Substitutions in a nanobody against an IDEAL domain protein

The target was an IDEAL domain-containing protein from Bacillales: MSLTEYNAKYEYIIRSNISDRQKALKLADLMSDMEGHLRNDIGEHRNKEAHALYKKISLLSSLL

The starting nanobody, with residues numbered sequentially along each chain: QVQLVESGGGLVQAGDSLRLSCAASGRDISFYKMGWFRQAPGKERERVASINVATGSTDYADSVKGRFTISRDNAKRTLYLQMNTLKPEDTAVYYCAAADRSLRLYWGQGTQVTVSS

Folding the sequences together gives this model.
Amino acid sequence: MSLTEYNAKYEYIIRSNISDRQKALKLADLMSDMEGHLRNDIGEHRNKEAHALYKKISLLSSLL
Amino acid sequence: QVQLVESGGGLVQAGDSLRLSCAASGRDISFYKMGWFRQAPGKERERVASINVATGSTDYADSVKGRFTISRDNAKRTLYLQMNTLKPEDTAVYYCAAADRSLRLYWGQGTQVTVSS
Repeated sequence: MSLTEYNAKYEYIIRSNISDRQKALKLADLMSDMEGHLRNDIGEHRNKEAHALYKKISLLSSLL
Repeated sequence: QVQLVESGGGLVQAGDSLRLSCAASGRDISFYKMGWFRQAPGKERERVASINVATGSTDYADSVKGRFTISRDNAKRTLYLQMNTLKPEDTAVYYCAAADRSLRLYWGQGTQVTVSS
């Protein structure tokens, strides 16, 4: 799954008309999926952008 | 359009108290959740405390429970973090964070808190 597809899934979850608890659960699932792809380090630049998205999702989830 | 501005950081000794403030500037943003995060050198940014703006419900990281208090002034739209019994391990840059009802995150630039022995 590409970084663009991860961004799209993130935006879909955030804009969904569901509870904060459900958003937190879906964001946790997305983070777990991203962890698998982060182990496939393909170029330092793409790795940095993927890690930045992952950190943003983690921080938002912890505030919810 | 919206800026969060932290203040109240500084250098203090262990056992001291410090109060951080976070003022929102700009217009027409209703925040849903607000909180304080911190980042020590070489560590990941972590949530310290959070508050639900509508209900007043609060939550704290285990490391600060009983020592730190998050609060909000309803009239001034200002977020506070009262930090009592400060320890050297509380040394970090402290960030104010807010989420609007669309869950867009807004961050302040941070204020340094340094606690010496």

All structures and binding outcomes here are computational predictions, and none has been measured.

The first design made the substitution L103Y in the nanobody's CDR3, where leucine lay against target residues I14, K23, L60 and L64. It was predicted to bind better and became the reference, the design to beat. Tyrosine kept those contacts and added hydrogen bonds to the target's D20 and K23. A greasy ring with a polar tip probably suits this meeting of hydrophobic and charged surface.

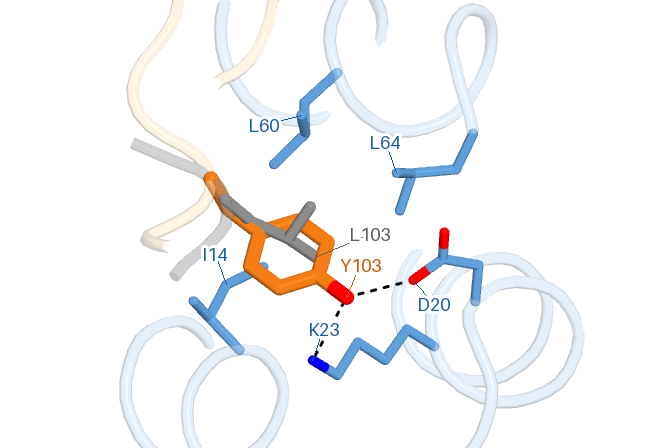
L103Y beside target I14, D20, K23, L60 and L64, with the old side chain gray, the new one orange and target residues blue. Only one of the repeated predictions is pictured each time, with dashes for its possible hydrogen bonds; the text follows the consensus of the predictions, so the two can differ.

Next came M34F in CDR1 with L105I in CDR3. M34 only grazed target L63, while L105 rested on L59 and L60. The modelled interaction was about as strong as before, so the reference stayed. Phenylalanine remained at the fringe, and isoleucine traded target L59 for L63, apparently one hydrophobic contact for another.

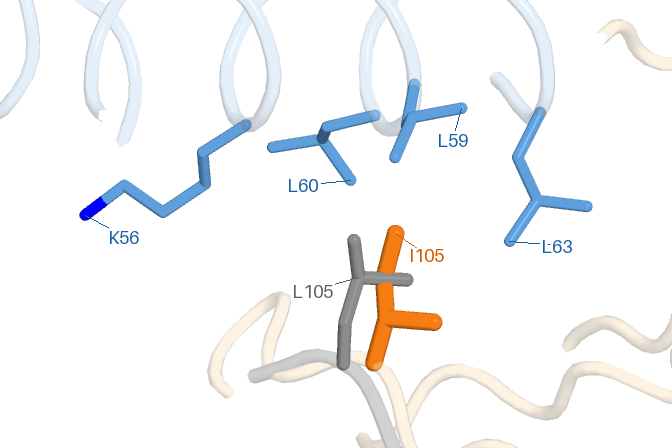
L105I with target K56, L59, L60 and L63.

G35Y replaced a CDR1 glycine that made only marginal contact with target L63. The result was a large predicted loss, with no reliable binding pose. Glycine has no side chain, and there may simply have been no room for a ring.

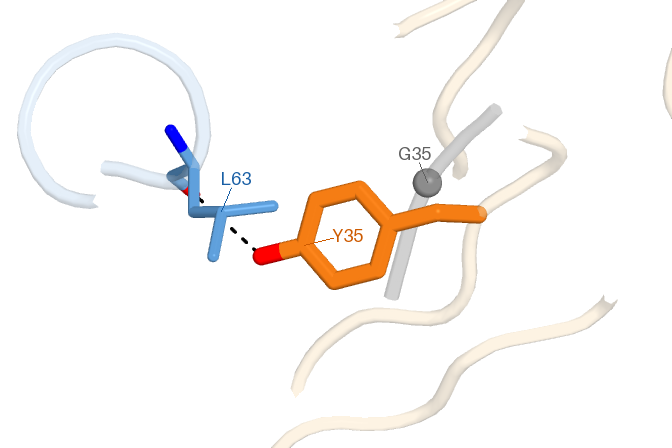
G35Y near target L63.

Y103N exchanged the tyrosine that bonded to target D20 and K23 and covered I14, L60 and L64. The calculation strongly disfavored it and could not place the nanobody with confidence. Asparagine can form hydrogen bonds, but it probably lacked the reach and hydrophobic surface needed here.

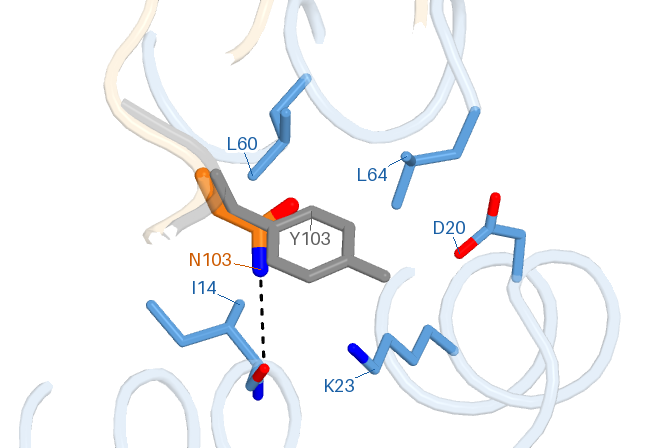
Y103N among target I14, D20, K23, L60 and L64.

In CDR1, Y32H altered a tyrosine that leaned on target D20 and hydrogen-bonded to it. The modelled interaction got stronger, and this became the reference. Histidine kept both contacts. Nearby, the nanobody's K33 swapped its salt bridge with D20 for a hydrogen bond to the target's L63 backbone, and Y103 lost touch with L60. The same K33 switch had occurred in the second design without benefit, so the contacts left this gain unexplained.

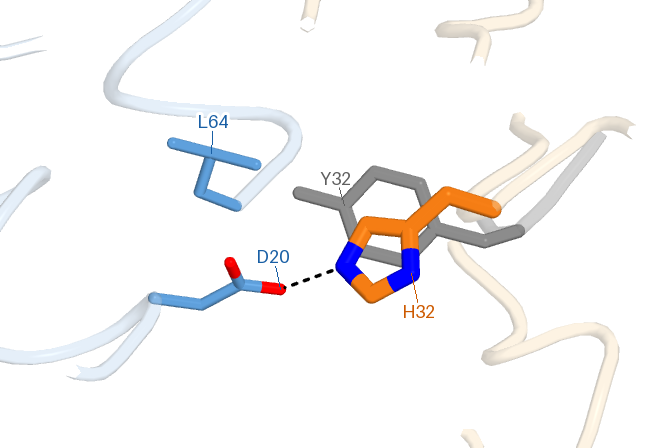
Y32H beside target D20 and L64.

G35F was then paired with Y103E, changing both the glycine near target L63 and the tyrosine spanning I14, D20, K23 and L64. Predicted binding was far worse, and no credible pose emerged. Either could have been responsible: phenylalanine added bulk at 35, while glutamate removed the ring and may have brought a negative charge close to target D20.

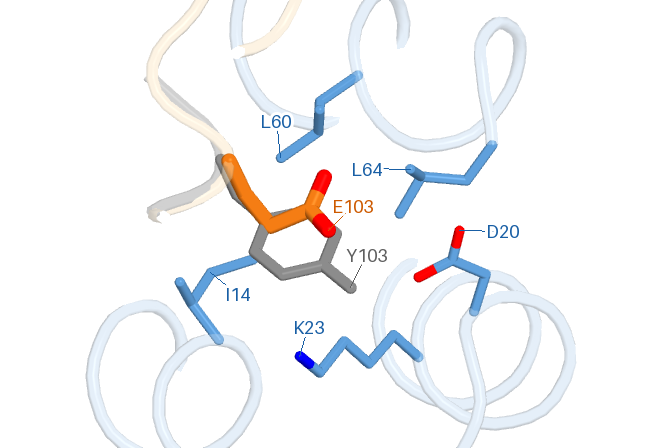
Y103E laid onto the reference pose, with target I14, D20, K23, L60 and L64.

The following design combined K33N and L105I. The nanobody's K33 lay on target L63 and hydrogen-bonded to the backbone of L63 and L64, and L105 touched L60. Together they gave a predicted loss. Isoleucine spread across target L59, L60 and L63, but asparagine only touched L64, without either backbone bond. Shortening the lysine was the likelier cause, since L105I had earlier been part of a neutral pair.

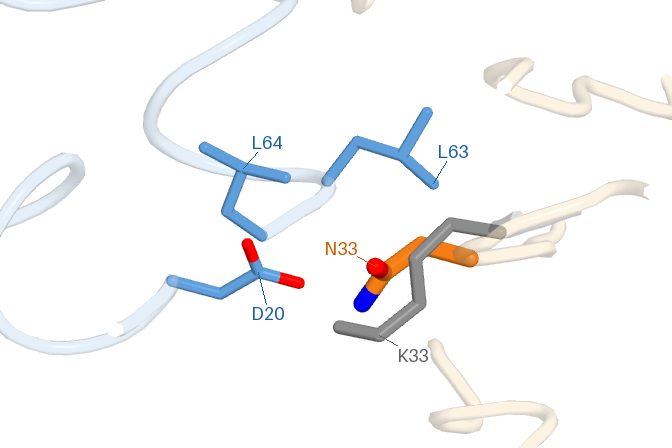
K33N near target D20, L63 and L64.

Y103Q put glutamine in place of the tyrosine bonded to target D20 and K23. The modelled interaction became much weaker. Glutamine still bonded to D20 and touched I14, L60 and L64, but it lost K23, and the nanobody's K33 lost its bond to the L63 backbone. A flexible amide seemed a poor stand-in for a broad, rigid ring.

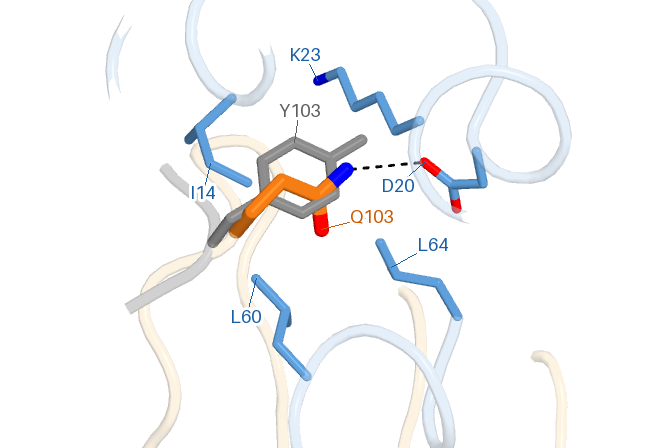
Y103Q with target I14, D20, K23, L60 and L64.

N52Y in CDR2 came with L105M. N52 had no consistent contact with the target, and L105 reached only L60. The calculation favored the pair, making it the new reference. Y52 lay against target D20 and hydrogen-bonded to it, while M105 covered L59, L60 and L63. These additions presumably outweighed a lost salt bridge between nanobody E44 and target K55, though neither substitution could be credited alone.

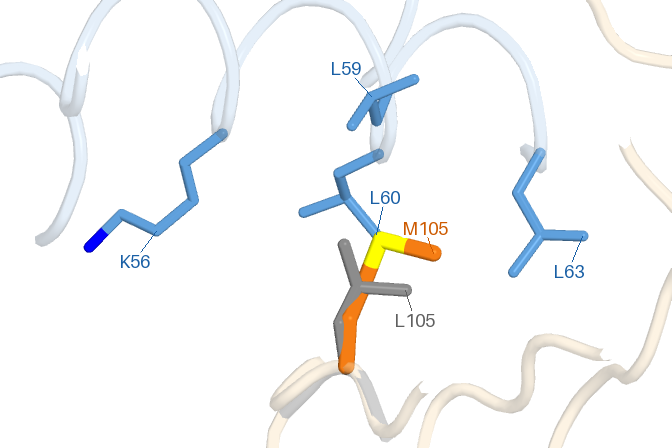
L105M alongside target K56, L59, L60 and L63.

Both S50I and Y52T fell in CDR2, where S50 just brushed target L63 and Y52 bonded to D20. This design was predicted to bind far worse. Isoleucine made fuller contact with L63, but threonine had no lasting partner. The nanobody's K33 traded its L63 backbone bond for the D20 salt bridge, and framework residues F37 and R47 lost packing against target L59 and S62. Extra bulk at 50 may have nudged the surfaces apart, compounding the loss of the tyrosine.

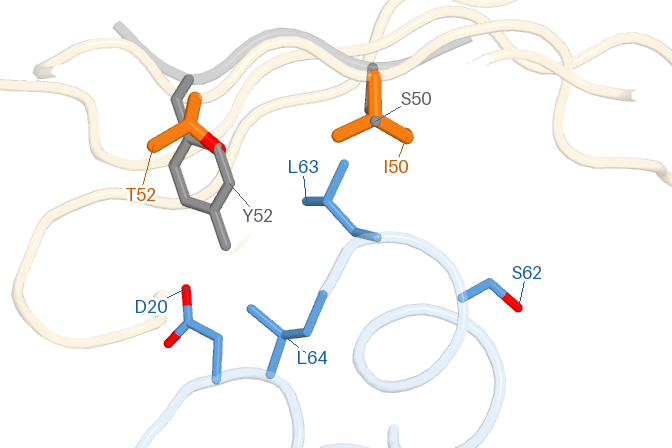
S50I and Y52T near target D20, S62, L63 and L64.

H32Y restored the original tyrosine in place of the histidine that touched and bonded to target D20. A predicted loss followed. Tyrosine made the same contacts, so the reason was again unclear, but histidine had now been preferred in two different backgrounds.

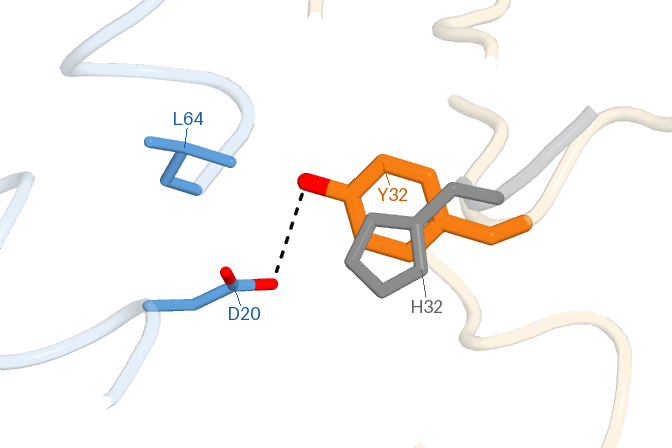
H32Y next to target D20 and L64.

Y52N with Y103Q changed two tyrosines that both bonded to target D20, with Y103 also bonding to K23. The pair was heavily disfavored by the calculation. N52 made no stable contact, Q103 lost target I14 and the bond to K23, and the nanobody's H32 stopped packing against D20. The salt bridge from nanobody E44 to target K55 returned, evidently without compensating. Y103Q alone had already caused a large predicted loss, so the share due to Y52N was uncertain.

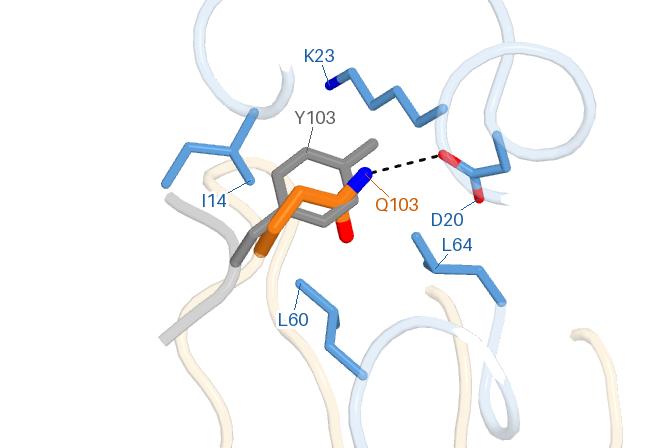
Y103Q amid target I14, D20, K23, L60 and L64.

K33Y and S50M replaced the lysine holding the target's L63 and L64 backbone and the serine at the edge of L63. The modelled interaction weakened sharply, leaving no dependable pose. Two bulkier side chains may have crowded the space around the end of the target chain.

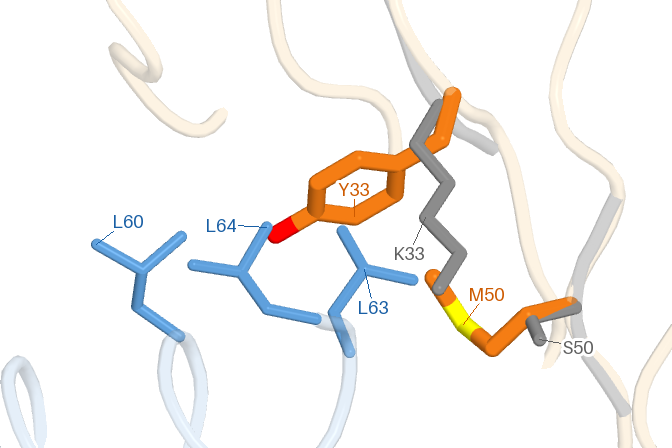
K33Y and S50M laid onto the reference pose, with target L60, L63 and L64.

Back in CDR3, A99F changed an alanine that skimmed target L60 and L63. It was predicted to bind worse. Phenylalanine pressed against L60, L63 and L64, but the nanobody's H32 lost its packing on D20. The ring may have made its contacts at the expense of the neighboring fit.

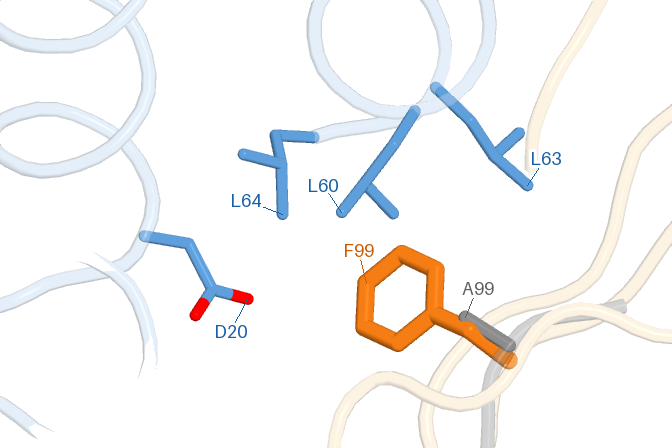
A99F with target D20, L60, L63 and L64.

A99L tried leucine at the same alanine beside target L60 and L63. Predicted binding was essentially unchanged, and the reference was kept. Leucine settled against L60 while the nanobody's M105 lost target L59, which looked like an even trade.

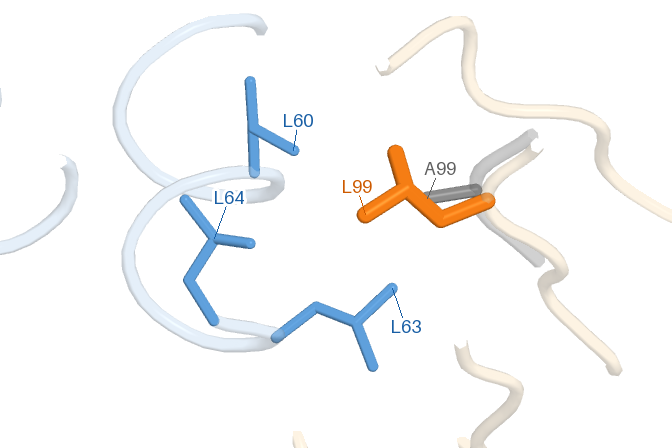
A99L near target L60, L63 and L64.

One position earlier, A98P replaced an alanine in faint contact with target L63. The calculation showed no clear preference, so the alanine stayed. Proline had no regular contact with the target, suggesting that this side chain contributed little to the interface.

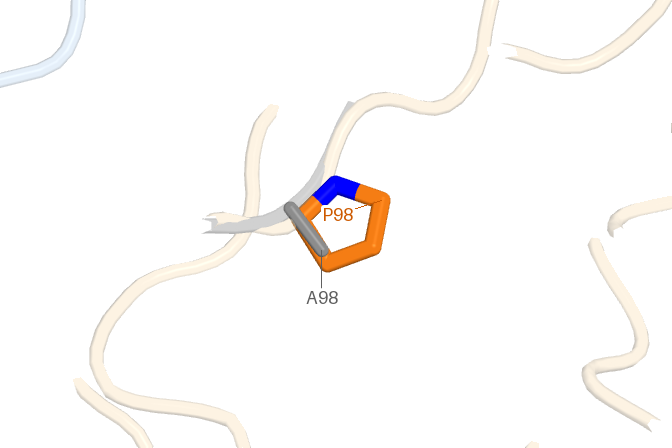
A98P, with no target residue close enough to be drawn.

G35D placed an acid at the glycine bordering target L63. It brought a large predicted loss and no trustworthy pose. Aspartate is much smaller than the rings tried there, so the site may have very little room, although burying a charge near a leucine could also be costly.

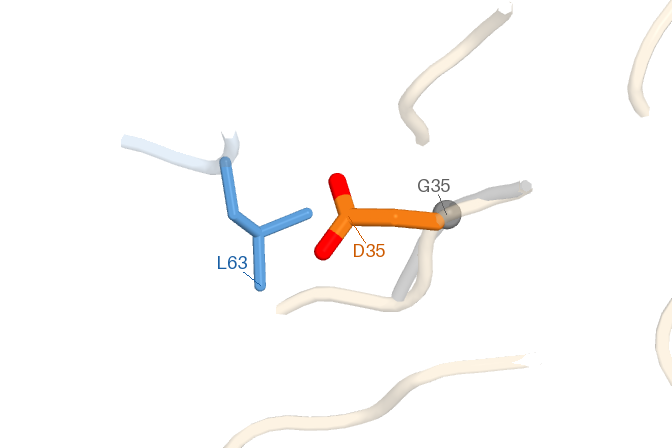
G35D laid onto the reference pose, near target L63.

K33I and S50I put isoleucines at the lysine bonded to the target's L63 and L64 backbone and at the serine skirting L63. The modelled interaction got far weaker. I33 still touched L63, but its side chain could not hydrogen-bond, and I50 hardly reached the target. The nanobody's F37 and R47 lost packing on target L59 and S62, as in the other S50I design, hinting that isoleucine at 50 disturbed the framework's fit.

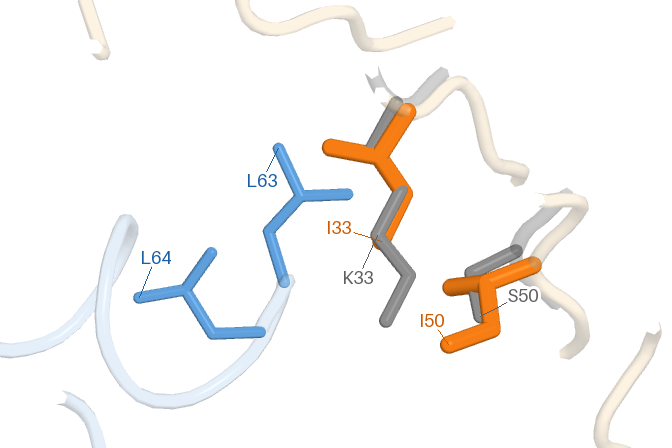
K33I and S50I beside target L63 and L64.

K33Y was also tried alone, replacing the lysine that lay on target L63 and bonded to the L63 and L64 backbone. It was predicted to bind worse. Tyrosine touched D20, L63 and L64 and bonded to D20, but both backbone bonds vanished. The nanobody's Y52 lost its own D20 bond, H32 its packing on D20 and M105 its contact with L63, so the ring probably competed with its neighbors. The loss was smaller than with S50M included, suggesting that methionine at 50 had done additional harm.

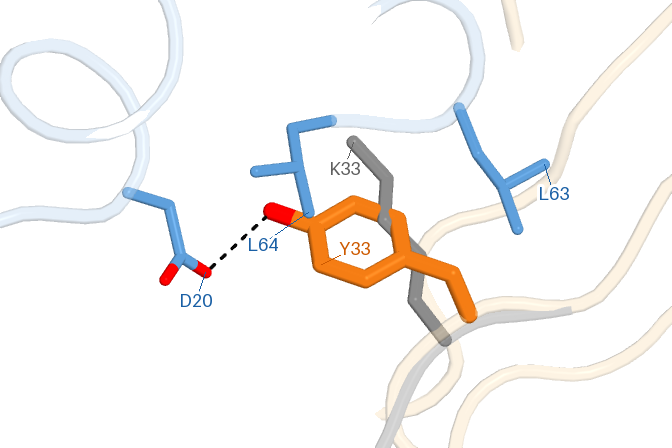
K33Y with target D20, L63 and L64.

The best design overall carried Y32H, N52Y, L103Y and L105M. It had a confidently modelled interface and was predicted to bind far better than the starting nanobody.

Its sequence: QVQLVESGGGLVQAGDSLRLSCAASGRDISFHKMGWFRQAPGKERERVASIYVATGSTDYADSVKGRFTISRDNAKRTLYLQMNTLKPEDTAVYYCAAADRSYRMYWGQGTQVTVSS

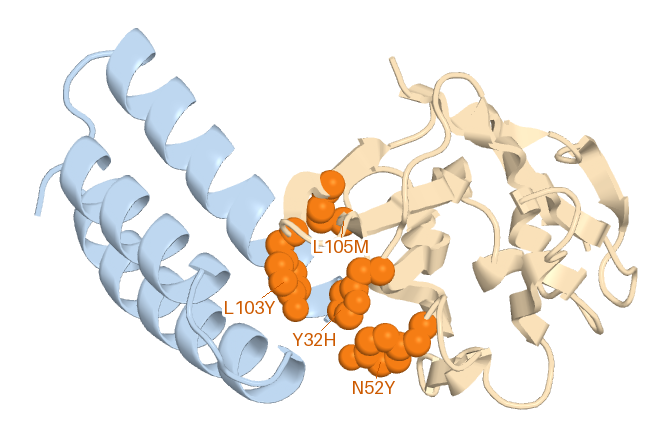
The final complex, with the target pale blue, the nanobody pale orange and side chains that differ from the start as orange spheres.

Against this target, the predictions favored surrounding its D20 with rings able to donate hydrogen bonds: nanobody H32, Y52 and Y103. The clearest case was Y103, which also bonded to target K23 and covered I14, L60 and L64. Leucine there was less favorable, and asparagine and glutamine far less so. Histidine was preferred to tyrosine at 32.

The target's L59, L60 and L63 called for hydrophobic cover, supplied by nanobody M105 with help from framework F37, W107 and R45, although M105 and Y52 were only favored as a pair. The backbone at the end of the target chain suited long, positively charged hydrogen-bond donors, with nanobody R47 reaching S62 and K33 reaching L63 and L64.

The calculations argued against filling every apparent gap. Every design that replaced nanobody K33 fared worse, and all that enlarged G35 or S50 fared far worse, though S50 was never changed alone. Position 99 tolerated leucine but not phenylalanine. The favored binder kept 35, 50 and 99 small and placed its polar rings within reach of the target's D20.